# Design review: a helical minibinder for a Gimesia panareensis protein

## The starting design and how it sits

The starting design is a 77-residue minibinder that lays two helices against a carboxymuconolactone decarboxylase-like domain-containing protein from Gimesia panareensis. All structures and binding outcomes here are predicted by computation, and none has been measured.

Target sequence: MEFEIQTISTAPETIRETLVSVEGKYGFLPNLLGVMSTSPEVVSAYLKLGELFEQSSLSQLEQDLVLLTISVCNECGYCTAAHSTIARMHETPTEIINQIRTNQPISNSKLEALRNFTYEIVSSKGWPSEKCKSEFLSAGYSNHQALDVVLAVGMKILSNYTNHLAGTPVDRQFETAE

Starting binder sequence: NRRRRSRYLRELRRRYRFYMRAIAALRYALKRLKKSGGDGSEERIRRVEERISRNMRIIFALLALIVEEEEELRRQQ

Here is the predicted structure of the unmutated complex.
Amino acid sequence: MEFEIQTISTAPETIRETLVSVEGKYGFLPNLLGVMSTSPEVVSAYLKLGELFEQSSLSQLEQDLVLLTISVCNECGYCTAAHSTIARMHETPTEIINQIRTNQPISNSKLEALRNFTYEIVSSKGWPSEKCKSEFLSAGYSNHQALDVVLAVGMKILSNYTNHLAGTPVDRQFETAE
Amino acid sequence: NRRRRSRYLRELRRRYRFYMRAIAALRYALKRLKKSGGDGSEERIRRVEERISRNMRIIFALLALIVEEEEELRRQQ
Repeated sequence: MEFEIQTISTAPETIRETLVSVEGKYGFLPNLLGVMSTSPEVVSAYLKLGELFEQSSLSQLEQDLVLLTISVCNECGYCTAAHSTIARMHETPTEIINQIRTNQPISNSKLEALRNFTYEIVSSKGWPSEKCKSEFLSAGYSNHQALDVVLAVGMKILSNYTNHLAGTPVDRQFETAE
Repeated sequence: NRRRRSRYLRELRRRYRFYMRAIAALRYALKRLKKSGGDGSEERIRRVEERISRNMRIIFALLALIVEEEEELRRQQ
């Protein structure tokens, strides 16, 4: 089973305008979207879920933490690299990025409650412990935000599993050593 | 030569840090516009979003160049 990295010119016509828009925004078309473009439906779903998650009440740092945690837990090297780069762009401290990448506790207790809840959702297939759920709520997160984490899990399964199937090469823009 | 490449890499990293600070300021400005939002703020929001996109393109271009230069330095060892 092999997947080509589609370009704007080789992708199905129905998704080309979407790919042009992404390329315009970033200055390049991420390999993930090129691979996903064999299924225009997966591209559309992935981008829509990302848009909806961005609208959540979680802060930018919390959103990046969630996306990076899911990708680390699902063992997706591509998305781990991509979300590390994006988190740096959003000024997430290097220490926090490294703690997430190595599956280590974050010293800030509220952020650690979010990281652990996210990790348990993924690793348990949606069955986090009562202790984990209690700590999430006690840290000040809501049921609404719990479902926003579930939304992010769905989004990242689309990308993490696509990259597993395709062996998607990491874009140079995401390979930063620092 | 290796010295010249190292100076260029330092310059690329300096420019990267500059644009990273610039995009952070733009993101802060966007957050304030959306928070205070009222009639007529949509055009201002669009303009700031376009500037963020332009800076993002520059940042990603710099990241690609930095990776390329780092790989060349490793090959020259």

Binder helix 1 runs along the end of a target helix, with Met20 and Ile23 against target Met89, Arg27 against target His90, and Ala24 against target Glu91.

Helix 2 covers more ground. At one end, its Ser53, Met56 and Arg57 meet the target stretch from Gly24 to Gly27. In the middle, its Phe60 nestles among target Tyr26, Phe28, Met89, Gln173 and Phe174, while its Leu63 and Ala64 touch target Gln173. Further along, binder Val67 meets Arg172 and Glu175 in the target's C-terminal tail, and binder Glu70 and Glu71 lie near target Glu178 and Glu175, respectively.

Each round makes one mutation in the incumbent, the best design so far. A mutation is carried forward only if it improves on the incumbent.

## Around target Gln173 and Met89

Round 1 tries A64G. The predicted interface with the target is much less stable, and the starting design stays. Binder Ala64 rests on target Gln173, whereas the glycine variant cannot be placed on the target with any confidence. Glycine removes a methyl group and makes the backbone more flexible, so it may both lose a contact and loosen helix 2.

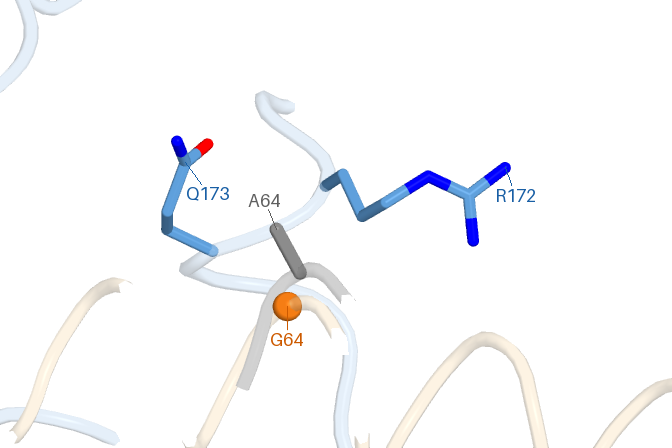
A64G beside target Arg172 and Gln173, with the old side chain in gray, the new residue in orange and the target's residues in blue. The close-ups each come from a single predicted structure, whose polar contacts are dashed; the text follows the consensus of the predictions, so the two can differ.

Round 2 tries I23N. The outcome is a more stable modelled complex, and this variant becomes the incumbent. Binder Ile23 leans on target Met89, but Asn23 has no consistent partner on the target. The hydrogen bond from binder Ser53 to the backbone of target Lys25 also disappears. These losses do not explain the gain.

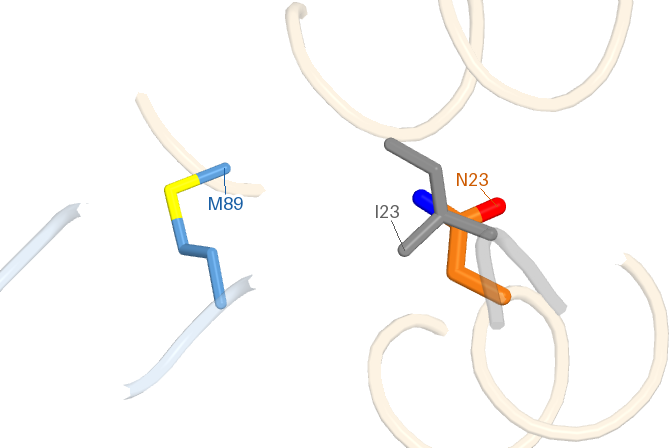
I23N, shown with target Met89.

Round 3 tries F60L. Predicted binding suffers badly, and the mutation is dropped. In the incumbent, Phe60 contacts target Phe28, Met89, Gln173 and Phe174. With leucine the binder adopts a different pose, in which residue 60 touches target Glu17. Leucine is hydrophobic but lacks a broad, flat ring, which suggests that hydrophobicity alone cannot hold this site.

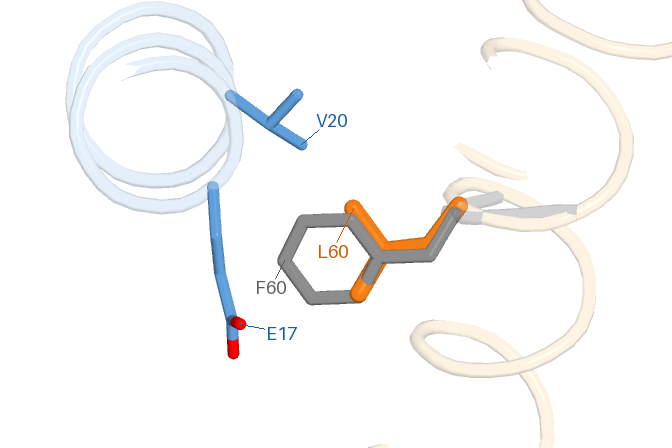
F60L with target Glu17 and Val20, the old binder superimposed on the new pose.

Round 4 tries R27L. In models of the complex, the variant binds less favorably than the incumbent. The incumbent's Arg27 lies against target His90 and donates a hydrogen bond to the backbone of target Met89. Leu27 keeps no stable contact, and binder Arg57 also loses touch with target Lys25. Leucine's shorter reach and lack of a side-chain donor are the likely causes.

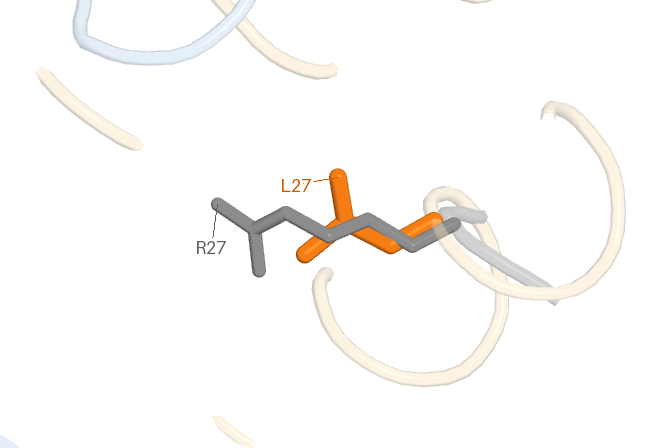
R27L, with the old binder superimposed on the new pose and no target residue near enough to draw.

Round 5 tries F60E. The computed interface is far less stable than the incumbent's. No reliable pose emerges to replace the one that seats binder Phe60 among target Phe28, Met89, Gln173 and Phe174. Burying a carboxylate means stripping away its water, and these largely nonpolar neighbors probably offer little in return.

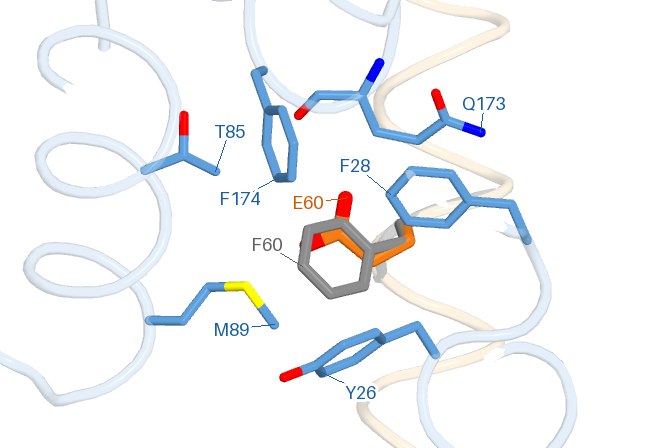
F60E placed on the earlier design's pose, among target Tyr26, Phe28, Thr85, Met89, Gln173 and Phe174.

## Along target Arg88 to Glu91

Round 6 tries R27P. The predicted outcome is a strongly destabilized complex, so Arg27 stays. Binder Pro27 still touches target His90 but cannot make arginine's hydrogen bond to the backbone of target Met89. At target Lys25, binder Ser53 regains its backbone hydrogen bond while binder Arg57 loses contact. Proline also lacks the amide hydrogen that a helix needs, so strain in helix 1 may be why it costs more than leucine.

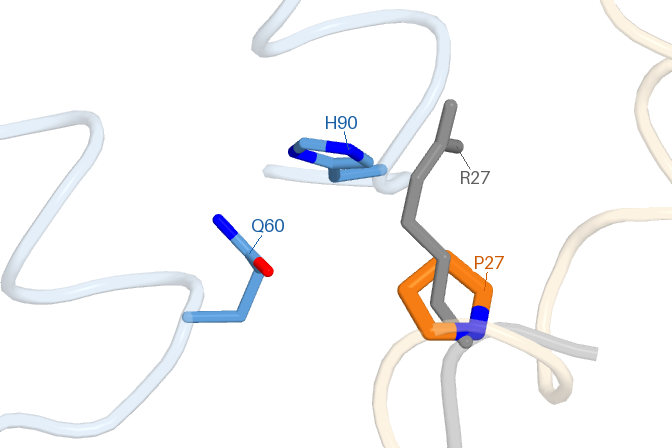
R27P with target Gln60 and His90, the old binder overlaid on the new pose.

Round 7 tries A24L. Binding is predicted to suffer, and the incumbent stands. Binder Ala24 touches only target Glu91, while Leu24 reaches target His90 too, and binder Arg21 gains a salt bridge to target Glu91. However, binder Arg27 loses its hydrogen bond to target Met89, and binder Arg57 and Ala64 part from target Lys25 and Gln173, respectively. The added bulk seems to buy local contacts at the expense of how both helices sit.

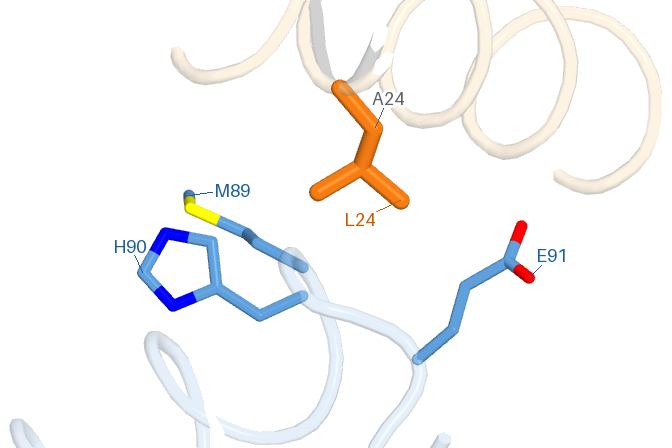
A24L with target Met89, His90 and Glu91, the old binder overlaid on the new pose.

Round 8 tries L63D. In the modelled complex, the variant binds far less favorably than the incumbent. The incumbent's Leu63 only grazes target Thr85, Arg172 and Gln173. Asp63 forms a salt bridge with target Arg88, and the pose shifts. Binder Tyr16 gains a hydrogen bond to the backbone of target Met89, but binder Met20 and Arg27 lose their holds on that residue, and binder Ala24 leaves target Glu91. The new charge pair apparently cannot repay the disruption along helix 1.

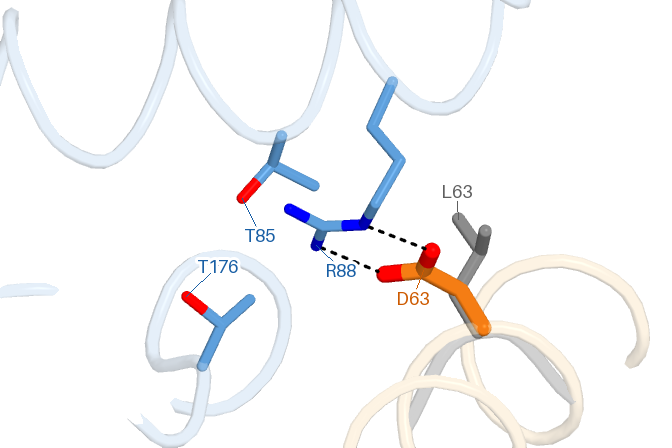
L63D with target Thr85, Arg88 and Thr176, the old binder superimposed on the new pose.

## The target's C-terminal tail

Round 9 tries V67A. The interface is predicted to be more stable, and V67A joins I23N in the incumbent. Going into this round, binder Val67 contacts target Glu175, whereas Ala67 contacts both it and target Arg172. Binder Leu63 settles onto target Gln173, and binder Glu71 is no longer close to the like charge of target Glu175. Valine branches next to the backbone and suits helices less well than alanine, so removing that branch may help helix 2 sit against the tail.

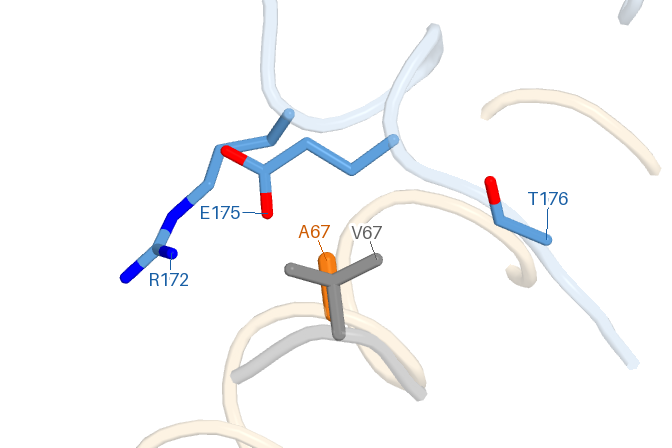
V67A beside target Arg172, Glu175 and Thr176.

Round 10 tries E70K. The computed outcome is a more stable complex, and the mutation is carried forward. Binder Glu70 just brushes target Thr176. Lys70 hydrogen-bonds to the backbones of target Thr176 and Glu178 and lies against the latter. Binder Arg13 also gains hydrogen bonds to the backbones of target Ala177 and Glu178, and binder Ile66 meets target Ala177. A positive hydrogen-bond donor plausibly suits this acidic chain end better than another carboxylate does.

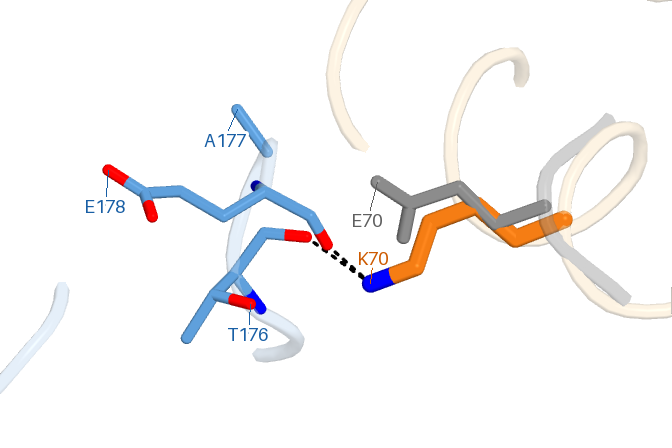
E70K beside target Thr176, Ala177 and Glu178.

Round 11 tries R13K. Predicted binding is essentially unaffected, so the incumbent keeps Arg13. That arginine hydrogen-bonds to the backbones of target Ala177 and Glu178, whereas Lys13 only skims them. Binder Lys70 also stops resting against target Glu178. Since these losses cost so little, the bonds from Arg13 are probably a minor part of the interface.

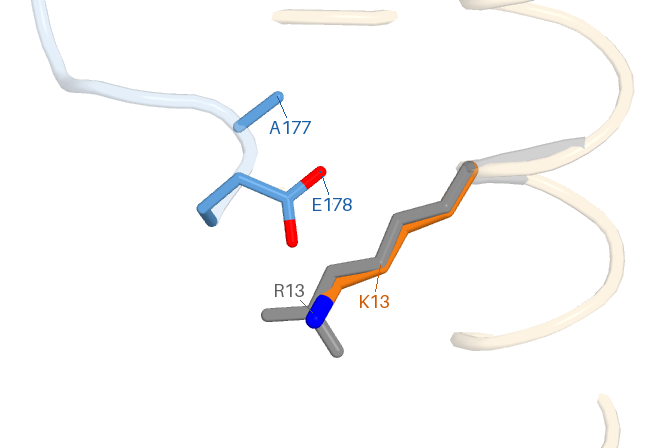
R13K, shown with target Ala177 and Glu178.

Round 12 tries A67E. In models of the complex, the variant binds about as favorably as the incumbent and is not adopted. Binder Glu67 keeps alanine's contacts with target Arg172 and Glu175 but brings a like charge near the latter. Target Arg172 gains a contact with binder Glu68 and a salt bridge with binder Glu71, while binder Arg57 loses its hydrogen bond to the backbone of target Gly24. These changes may cancel out. Glutamate is larger than valine, which suggests that shape or helix preference matters more here than size.

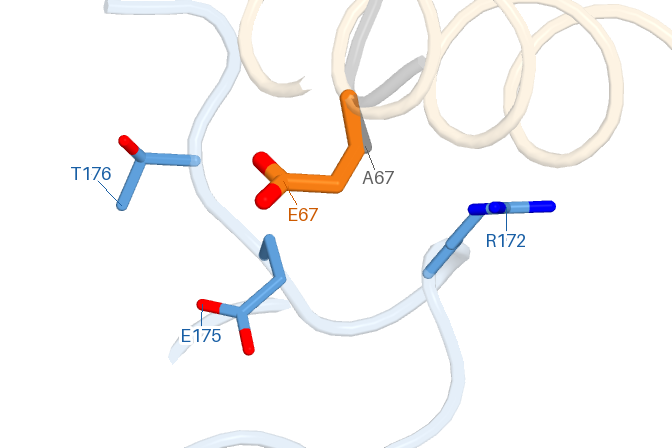
A67E beside target Arg172, Glu175 and Thr176.

## The central pocket and target Arg172

Round 13 tries F60Y. The predicted interface is about as stable as before, and Phe60 stays. Binder Tyr60 retains the contacts with target Phe28, Met89, Gln173 and Phe174, though not the one the incumbent makes with target Tyr26. The hydrogen bond from binder Arg57 to target Gly24 is also lost. The aromatic ring appears to be what counts, with the hydroxyl tolerated but bringing no net benefit.

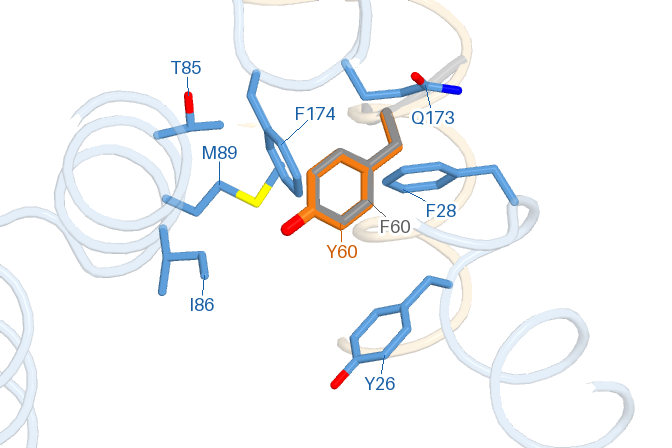
F60Y among target Tyr26, Phe28, Thr85, Ile86, Met89, Gln173 and Phe174.

Round 14 tries E68D. It leaves the computed stability of the complex about unchanged and is not carried forward. Binder Glu68 hardly reaches target Arg172, while Asp68 lies against it and forms a salt bridge. Binder Ala64 also picks up target Arg172, but binder Arg57 again loses its bond to target Gly24. That loss may offset the gains, or the salt bridge may be worth little in competition with water.

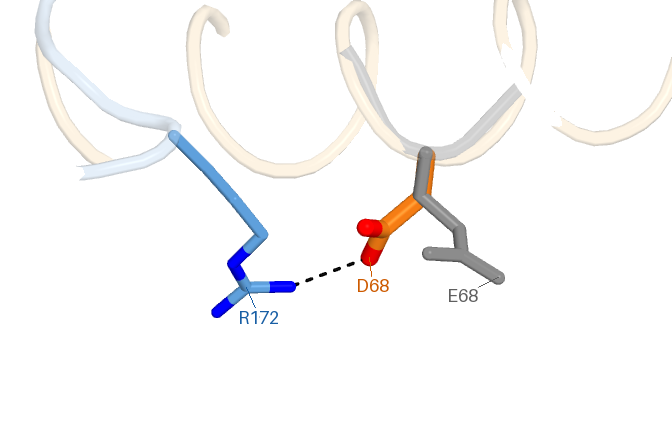
E68D, shown with target Arg172.

Round 15 tries F60D. Predicted binding suffers severely, and the incumbent stands. Binder Phe60 ties together target Tyr26, Phe28, Met89, Gln173 and Phe174, whereas the aspartate variant has no dependable placement. As with glutamate, the likely problem is a charge in place of the ring in a mostly nonpolar pocket.

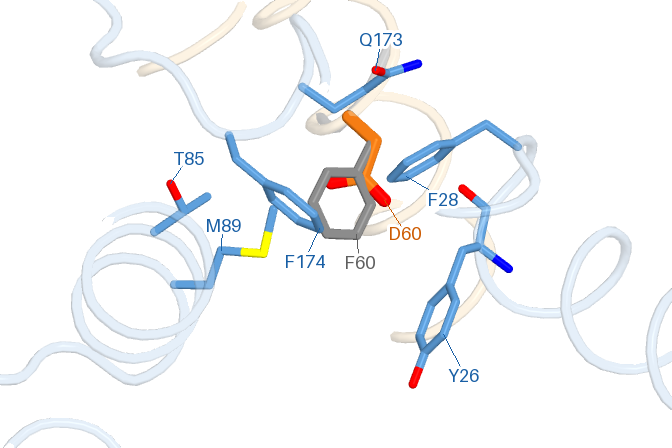
F60D placed on the earlier design's pose, among target Tyr26, Phe28, Thr85, Met89, Gln173 and Phe174.

## The whole interface

The best design overall is the incumbent from round 10, which carries I23N, V67A and E70K. It is predicted to bind far better than the starting design, and its interface is modelled with confidence.

Final binder sequence: NRRRRSRYLRELRRRYRFYMRANAALRYALKRLKKSGGDGSEERIRRVEERISRNMRIIFALLALIAEEKEELRRQQ

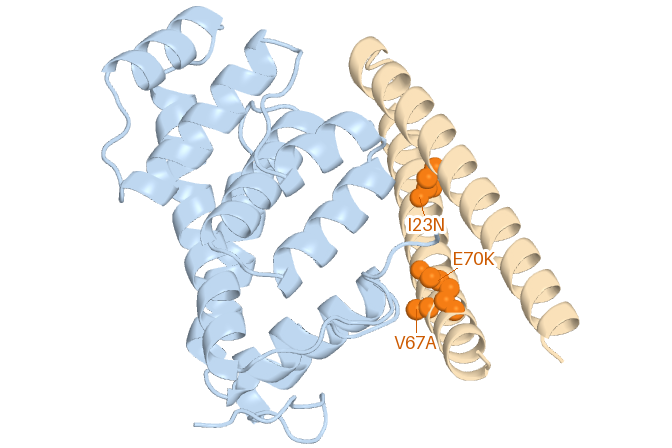
The final complex, with the target in pale blue, the binder in pale orange and the side chains that differ from the start as orange spheres.

The predictions favor an aromatic ring, phenylalanine or tyrosine, at binder position 60, in the pocket around target Phe28, Met89, Gln173 and Phe174. Nearby on the binder, they prefer leucine to aspartate at 63 and alanine to glycine at 64. Binder Met20, Met56, Arg57 and Ile59 add surrounding contacts, but their preferences are untested.

On helix 1, they favor a small side chain at 24 and arginine at 27, which in the final design reaches target Met89, His90 and Glu91. Asparagine beats isoleucine at 23 for reasons the contacts do not show. Facing the target's acidic tail, they favor a helix-friendly residue such as alanine at 67 and a positive donor such as lysine at 70. Binder positions 13 and 68 tolerate the charge-preserving swaps tried.

The changes to avoid, on these predictions, are leucine or an acid at 60, extra bulk at 24, loss of the arginine at 27, and glycine or proline within the contacting helices. A new salt bridge is also a poor trade when it comes with the loss of helix 1's hold on target Met89.